# Mutating a nanobody against ribosomal protein S12

An aspartate sat beside a hydrophobic patch on the helices of 40S ribosomal protein S12, putting a negative charge next to a cluster of valines and leucines. A 115-residue nanobody was modelled against this surface.

Target sequence: MADDEPVETEEQPQVPAEGGVMDLNSALKQALKKALIHDGVARGVREAVKALDRRQAHLCILAQDCDSAEYVRLVEALAQESGIKIVKVPDGKTLGEWVGLCKLDREGKPRKVVKCSCAVIKDWGEQSEAKNFLSEQLASS

Starting nanobody: QLQLVESGGGLVQAGGSMRLSCAASRNFDIMVMGWHRQAPGKQRELVAKIILPFETYADSVKGRFTISRDNTKNTVYLQMNSLKVEDTAVYYCAARLYGQRDDYWGQGTQVTVSS

In silico complex, binder last:
């Protein structure tokens, strides 16, 4: 009858999106997750600037809703000096979730997210398809 | 052309304090200001820098030295506390402008720490 749809419980919050079609946001999320496991992410503008200045960065992620033009200018200048690509994301709340500036509830959903305007990957961690995808996408820029 | 003028160096006893100042000649668009030092027979090394508003320190001076920049962003200071004989060096002010790769350097100021 109407409820015999073969709906799998695969919509567990963390599973199907990462097994599907790779796009920029999915690749960033996965790459950040792998880098975090290796303590390889500088989170926030202060730590990102330090990592860029110290030539420790492999990739810089900048939230488009950062309201400090001065911070944006600084991050962009430092990235350019060291040849580091910047990937823009729509908002700092999403970036904060991806870099773990949040608490997870019992269902694994993020709560109490701290906004993150900028992050830097210092250590990719284990090899991944997300890293390969990002490298290919950014090489043409 | 940007010119940097250091002041505040001199002779001080170990355990003492000293404050260095460095002023830029005009209101250039300065991204980074900082201090380096060179002891006799040694390579010039970073002491501290400020990439406004963020500070970075050499491990050898953490907790003893504090860098700051004034409201106009054209003057940088180095407060040096608990000075050691090993801090004896010529201290150089450095600045880097947005869009520039090379630093501008001051003439240097001698800091001598006696025991």
């Amino acid at each position: 009858m109407a409820d015999d749809e073969p709906v799998e419980t695969e919509e567990q919050p963390q599973v199907p999106a990462e097994g599907g079609v790779m796009d920029l946001n999915s690749a960033l999320k996965q790459a950040l997750k792998k880098a975090l496991i290796h303590d390889g992410v500088a989170r926030g503008v202060r730590e990102a600037v330090k990592a860029l200045d110290r030539r420790q960065a492999h990739l810089c992620i900048l939230a488009q809703d950062c309201d400090s033009a001065e911070y944006v200018r600084l991050v962009e200048a430092l990235a350019q000096e060291s040849g580091i690509k910047i990937v823009k994301v729509p908002d700092g709340k999403t970036l904060g979730e991806w870099v773990g500036l949040c608490k997870l509830d019992r269902e694994g959903k993020p709560r109490k997210v701290v906004k993150c305007s900028c992050a830097v990957i210092k250590d990719w961690g284990e090899q991944s398809e997300a890293k390969n995808f990002l490298s290919e996408q950014l090489a043409s820029s | 052309q940007l010119q940097l003028v250091e002041s505040g160096g001199g002779l001080v006893q170990a355990g003492g304090s000293m404050r260095l100042s460095c002023a830029a000649s005009r209101n250039f668009d300065i991204m980074v200001m900082g201090w380096h030092r060179q002891a006799p027979g040694k390579q010039r090394e970073l002491v501290a820098k400020i990439i406004l508003p963020f500070e970075t320190y050499a491990d050898s001076v953490k907790g003893r030295f504090t860098i700051s920049r004034d409201n106009t962003k054209n003057t940088v200071y180095l407060q040096m506390n608990s000075l050691k004989v090993e801090d004896t060096a010529v201290y150089y002010c450095a600045a880097r402008l947005y869009g520039q790769r090379d630093d501008y350097w001051g003439q240097g100021t001698q800091v001598t720490v006696s025991s």

That aspartate was the target's Asp53, and the patch included Val45, Val49, Leu74 and Leu78. Numbering runs sequentially along each chain, with no antibody scheme. Every structure and binding outcome here was computed, not measured. Each mutant was made from, and compared with, the best design so far: the baseline.

## Glutamine in place of Tyr98

Tyr98, in the nanobody's CDR3 loop, rested against the target's Arg73, Leu74 and Ala77. Predicted binding by the glutamine mutant trailed far behind that of the baseline. No reliable bound arrangement emerged, suggesting that a flexible amide could not replace the broad aromatic ring.

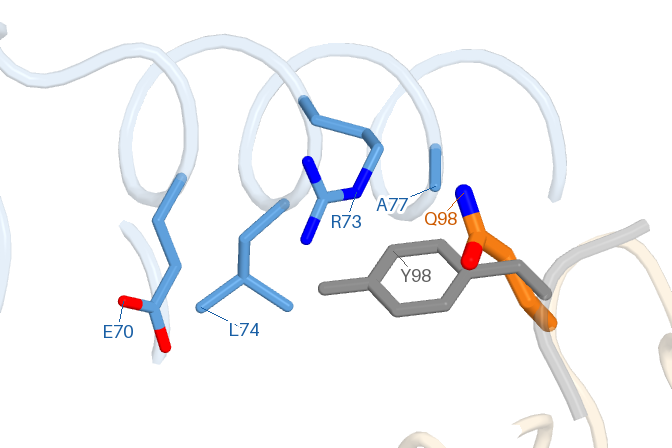
Glutamine (orange) in place of Tyr98 (gray), with target residues Glu70, Arg73, Leu74 and Ala77 in blue. In every panel, a dashed line is a polar contact in that particular model; the text counts only contacts that most of the models share.

## Lysine in place of Arg101

Arg101, also in CDR3, only grazed the target's Glu81. Introducing lysine brought no real shift in predicted binding, and the baseline stayed. Lysine made no lasting contact, so this position probably contributed little.

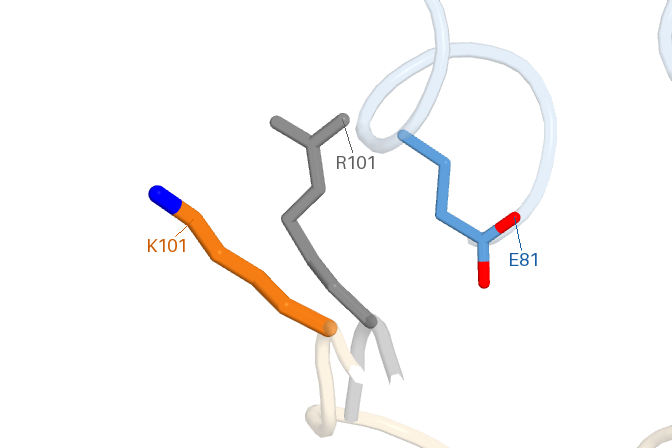
Lysine in place of Arg101, with target Glu81.

## Aspartate in place of Tyr98

This mutant put aspartate where the nanobody's tyrosine covered target Arg73, Leu74 and Ala77. It was predicted to be much the weaker binder and could not be placed with confidence. Any attraction to Arg73 apparently failed to make up for the missing ring.

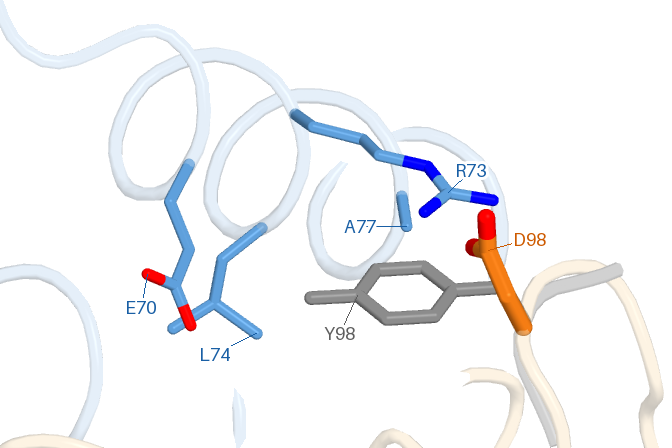
Aspartate in place of Tyr98, overlaid on the baseline pose, with target Glu70, Arg73, Leu74 and Ala77.

## Threonine in place of Asp29

Asp29 in CDR1 formed a salt bridge with the target's Arg73. With threonine there, modelled engagement was reduced. Threonine found no steady partner, and the bridge from nanobody Lys73 to target Glu70 also disappeared. Losing the negative charge opposite Arg73 was the likely cost.

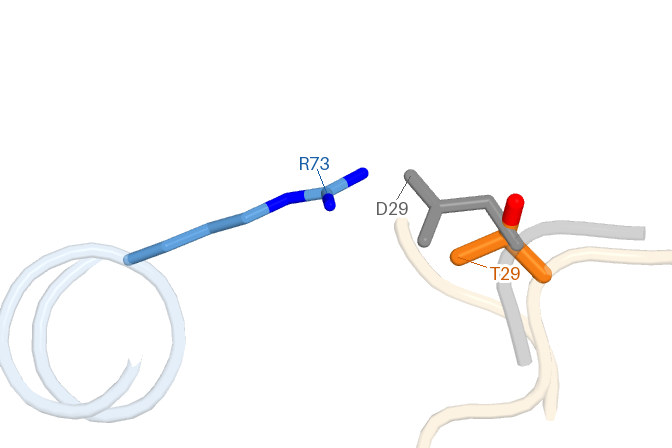
Threonine in place of Asp29, with target Arg73.

## Tyrosine in place of Lys49

Lys49 in CDR2 made a salt bridge to the target's Asp53. Computed binding by the tyrosine mutant fell far short of the baseline's, with no dependable pose. A bulky neutral ring presumably left the aspartate's charge less well balanced.

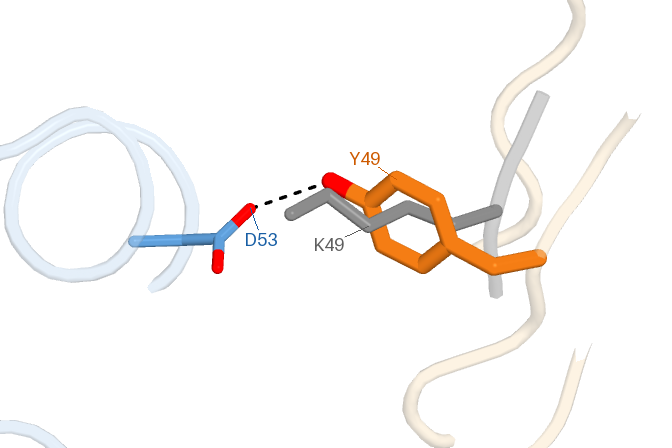
Tyrosine in place of Lys49, with target Asp53.

## Threonine in place of Met31

Met31 in CDR1 nestled against the target's Leu74 and Leu78. Introducing threonine produced a steep decline in predicted binding and left the pose uncertain. Short, branched and polar, threonine probably could not fit against the leucines as methionine had.

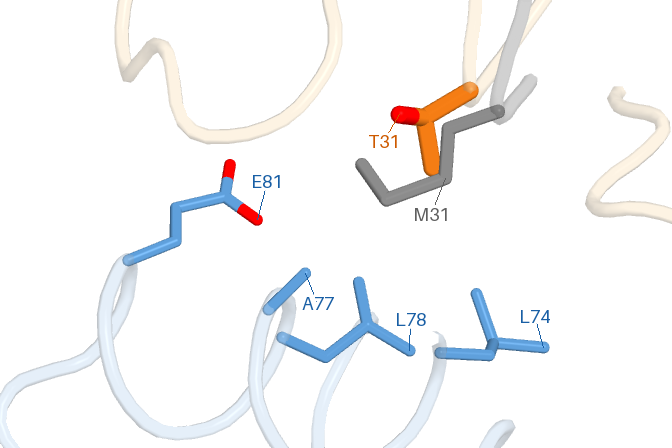
Threonine in place of Met31, with target Leu74, Ala77, Leu78 and Glu81.

## Leucine in place of Arg96

Arg96 in CDR3 formed salt bridges with the target's Asp53 and Glu81. The leucine mutant was by far the weaker binder in the predictions, and no convincing complex formed. Leucine had no charge to offer those acids, which likely explained the loss. The starting design remained the baseline.

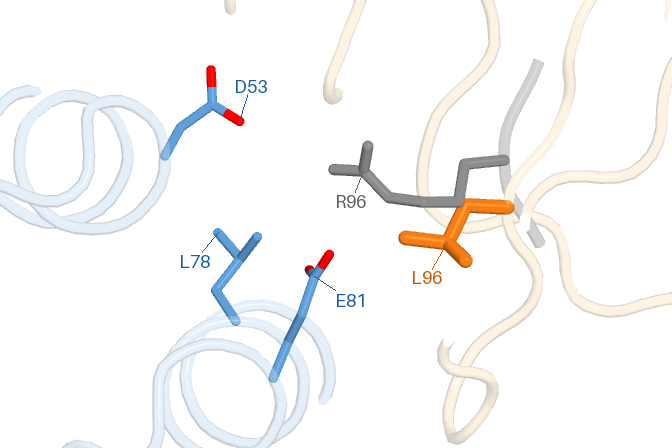
Leucine in place of Arg96, with target Asp53, Leu78 and Glu81.

## Aspartate in place of Thr56

Thr56 in CDR2 lightly brushed the target's Lys50 and Arg54. Aspartate improved modelled engagement, and this mutant became the baseline.

The new side chain lay against Lys50 and formed a salt bridge with Arg54, while nanobody Glu55 gained a backbone hydrogen bond to Lys50. Matching this basic patch seemingly outweighed both the nearby like charge of target Asp53 and the loss of the bridge from nanobody Lys73 to target Glu70.

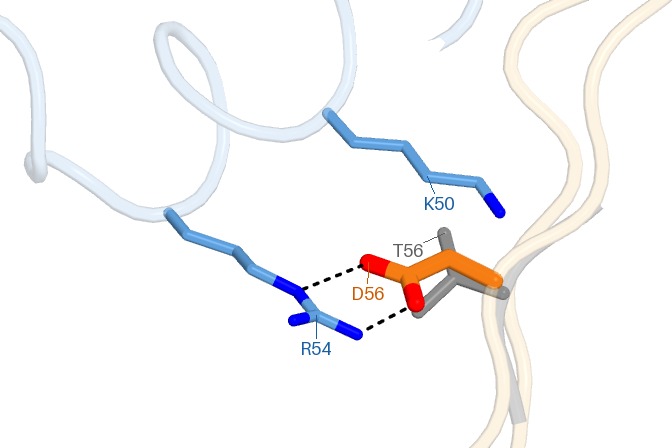
Aspartate in place of Thr56, with target Lys50 and Arg54.

## Valine in place of Phe28

Phe28 in CDR1 had no consistent contact with the target. Predicted binding by the valine mutant resembled that of the baseline, which was retained. Valine also stayed clear, as expected of a position outside the interface.

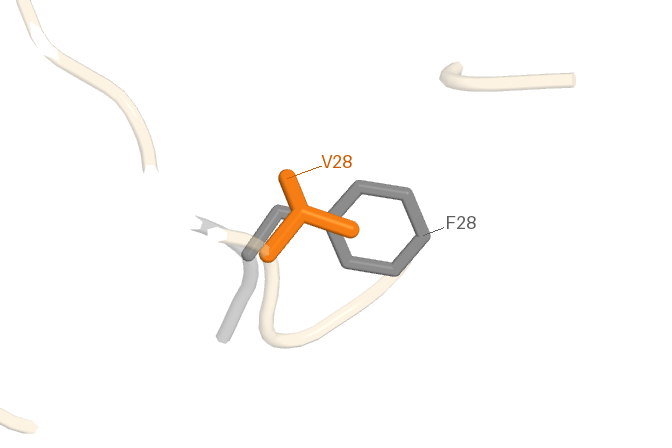
Valine in place of Phe28, with no target residue close enough to draw.

## Isoleucine in place of Met31

The nanobody's Met31 still leaned on target Leu74 and Leu78. Introducing isoleucine led to a decline in computed binding. It touched the same leucines, so the contacts alone did not explain the result. Perhaps a flexible, unbranched chain fitted them more snugly.

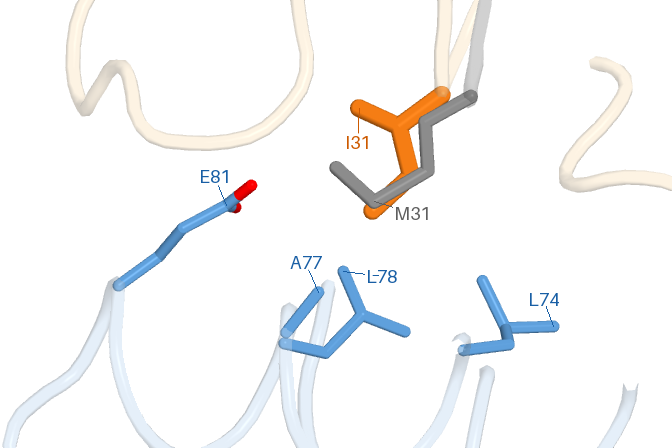
Isoleucine in place of Met31, with target Leu74, Ala77, Leu78 and Glu81.

## Glutamate in place of Asp29

This mutation lengthened the nanobody acid paired with target Arg73. The mutant was predicted to be neither clearly stronger nor weaker, so aspartate stayed. Glutamate preserved the salt bridge, which, alongside the threonine result, suggested that charge mattered more than length.

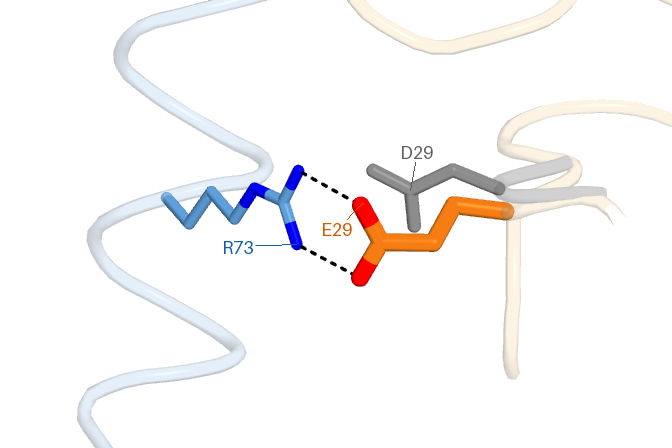
Glutamate in place of Asp29, with target Arg73.

## Proline in place of Glu55

Glu55 in CDR2 had a backbone hydrogen bond to the target's Lys50. With proline, predicted engagement improved, and the mutation joined Asp56 in the baseline.

Proline only skimmed target Arg46 and Lys50, while nanobody Leu52 gained contact with target Glu70 and Leu74. Because proline restricts the backbone, the benefit may have come from a better-shaped loop.

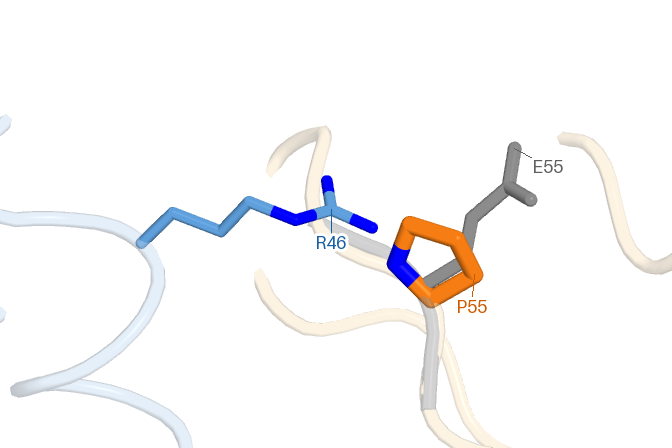
Proline in place of Glu55, with target Arg46.

## Serine in place of Leu52

Leu52 in CDR2 now lay against the target's Glu70, Tyr71 and Leu74. Modelled binding by the serine mutant was close to the baseline's, and leucine was kept. Serine retained only a glancing touch on Leu74, implying that leucine's packing was dispensable.

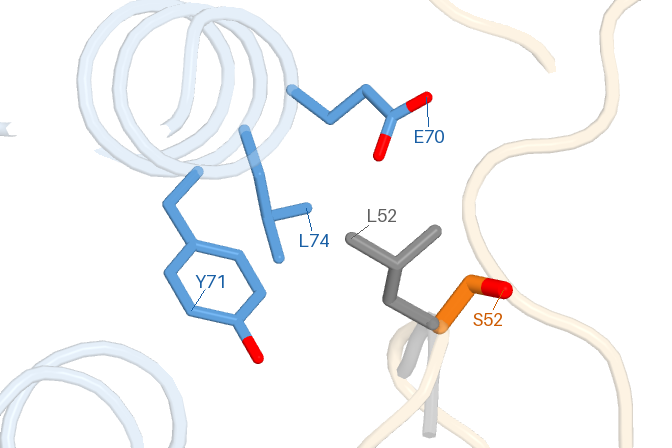
Serine in place of Leu52, with target Glu70, Tyr71 and Leu74.

## Glutamate in place of Pro53

The nanobody's Pro53, in CDR2, sat against the target's Tyr71. Introducing glutamate gave an improvement in predicted binding, and the mutation was carried forward. Glutamate kept the packing and added a hydrogen bond to Tyr71. That bond plausibly supplied the gain, since a carboxylate is a good acceptor for a tyrosine hydroxyl.

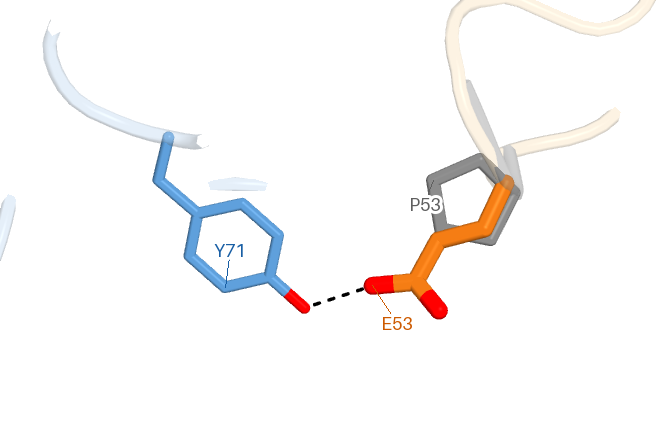
Glutamate in place of Pro53, with target Tyr71.

## Leucine in place of Ile51

Ile51 in CDR2 pressed against the target's Val49, Asp53 and Leu74. The leucine mutant was computed to be a far weaker binder than the baseline.

Leucine kept Val49 and Asp53 but lost Leu74, and the pose shifted. Nanobody Met31 left both target leucines, and nanobody Ile30 met target Glu70. Nanobody Asp29 traded its bridge to target Arg73 for a hydrogen bond to Tyr71, close to the like charge of Glu70. Moving a single branch point apparently upset a close fit.

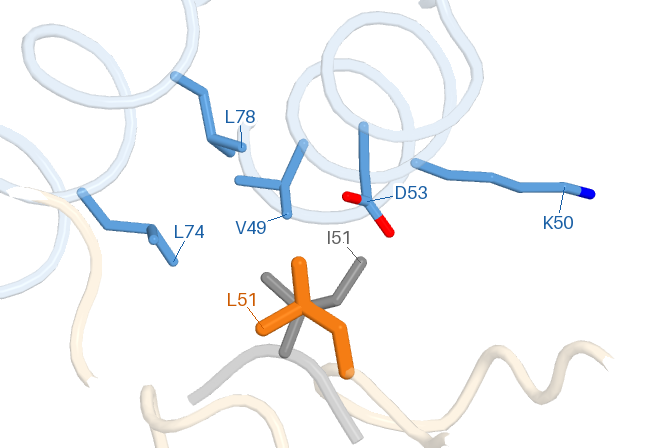
Leucine in place of Ile51, with target Val49, Lys50, Asp53, Leu74 and Leu78.

## Tyrosine in place of Ile51

Tyrosine replaced the same nanobody isoleucine, which touched target Val49, Asp53 and Leu74. Predicted engagement was reduced, so isoleucine stayed.

The ring kept those contacts, reached target Leu78 and hydrogen-bonded to Asp53. However, the nanobody's Met31 lost target Leu78, its Phe54 lost Leu74, and its Arg96 lost the bridge to Asp53. The larger side chain probably gained its contacts by crowding its neighbours.

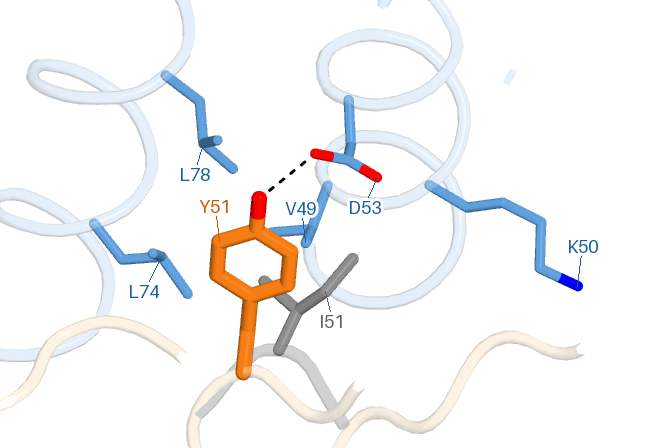
Tyrosine in place of Ile51, with target Val49, Lys50, Asp53, Leu74 and Leu78.

## The resulting nanobody

The best design carried glutamate in place of Pro53, proline in place of Glu55 and aspartate in place of Thr56, all in CDR2. Its predicted binding was far better than the start's, with a confidently modelled interface in which Pro55 made a backbone hydrogen bond to target Lys50.

Final nanobody: QLQLVESGGGLVQAGGSMRLSCAASRNFDIMVMGWHRQAPGKQRELVAKIILEFPDYADSVKGRFTISRDNTKNTVYLQMNSLKVEDTAVYYCAARLYGQRDDYWGQGTQVTVSS

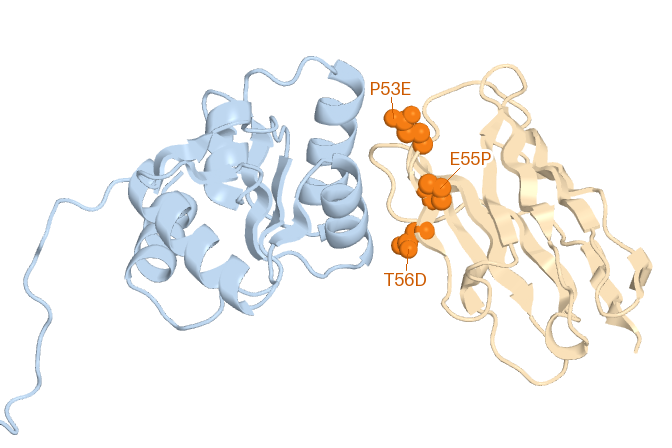
The final complex, with the target pale blue, the nanobody pale orange and the side chains that differ from the start as orange spheres.

## What this target wanted from a binder

The predictions favored a closely fitted hydrophobic centre. The nanobody's branched Ile51, flexible Met31 and aromatic Tyr98 all converged on target Leu74. Nanobody Phe54 joined them, though it was never mutated.

Around that centre, they favored complementary charges: positive Lys49 and Arg96 facing target Asp53, with Arg96 also reaching Glu81; either acid at position 29 facing target Arg73; and Asp56 facing target Lys50 and Arg54. A hydrogen-bond acceptor at nanobody position 53 suited target Tyr71, and proline suited position 55. Nanobody positions 28, 52 and 101 tolerated the substitutions tried.

The predictions argued against neutralizing nanobody positions 29, 49 or 96, putting smaller polar residues at 31 or 98, and reshaping the side chains at 31 or 51, where even a conservative hydrophobic swap lowered expected binding.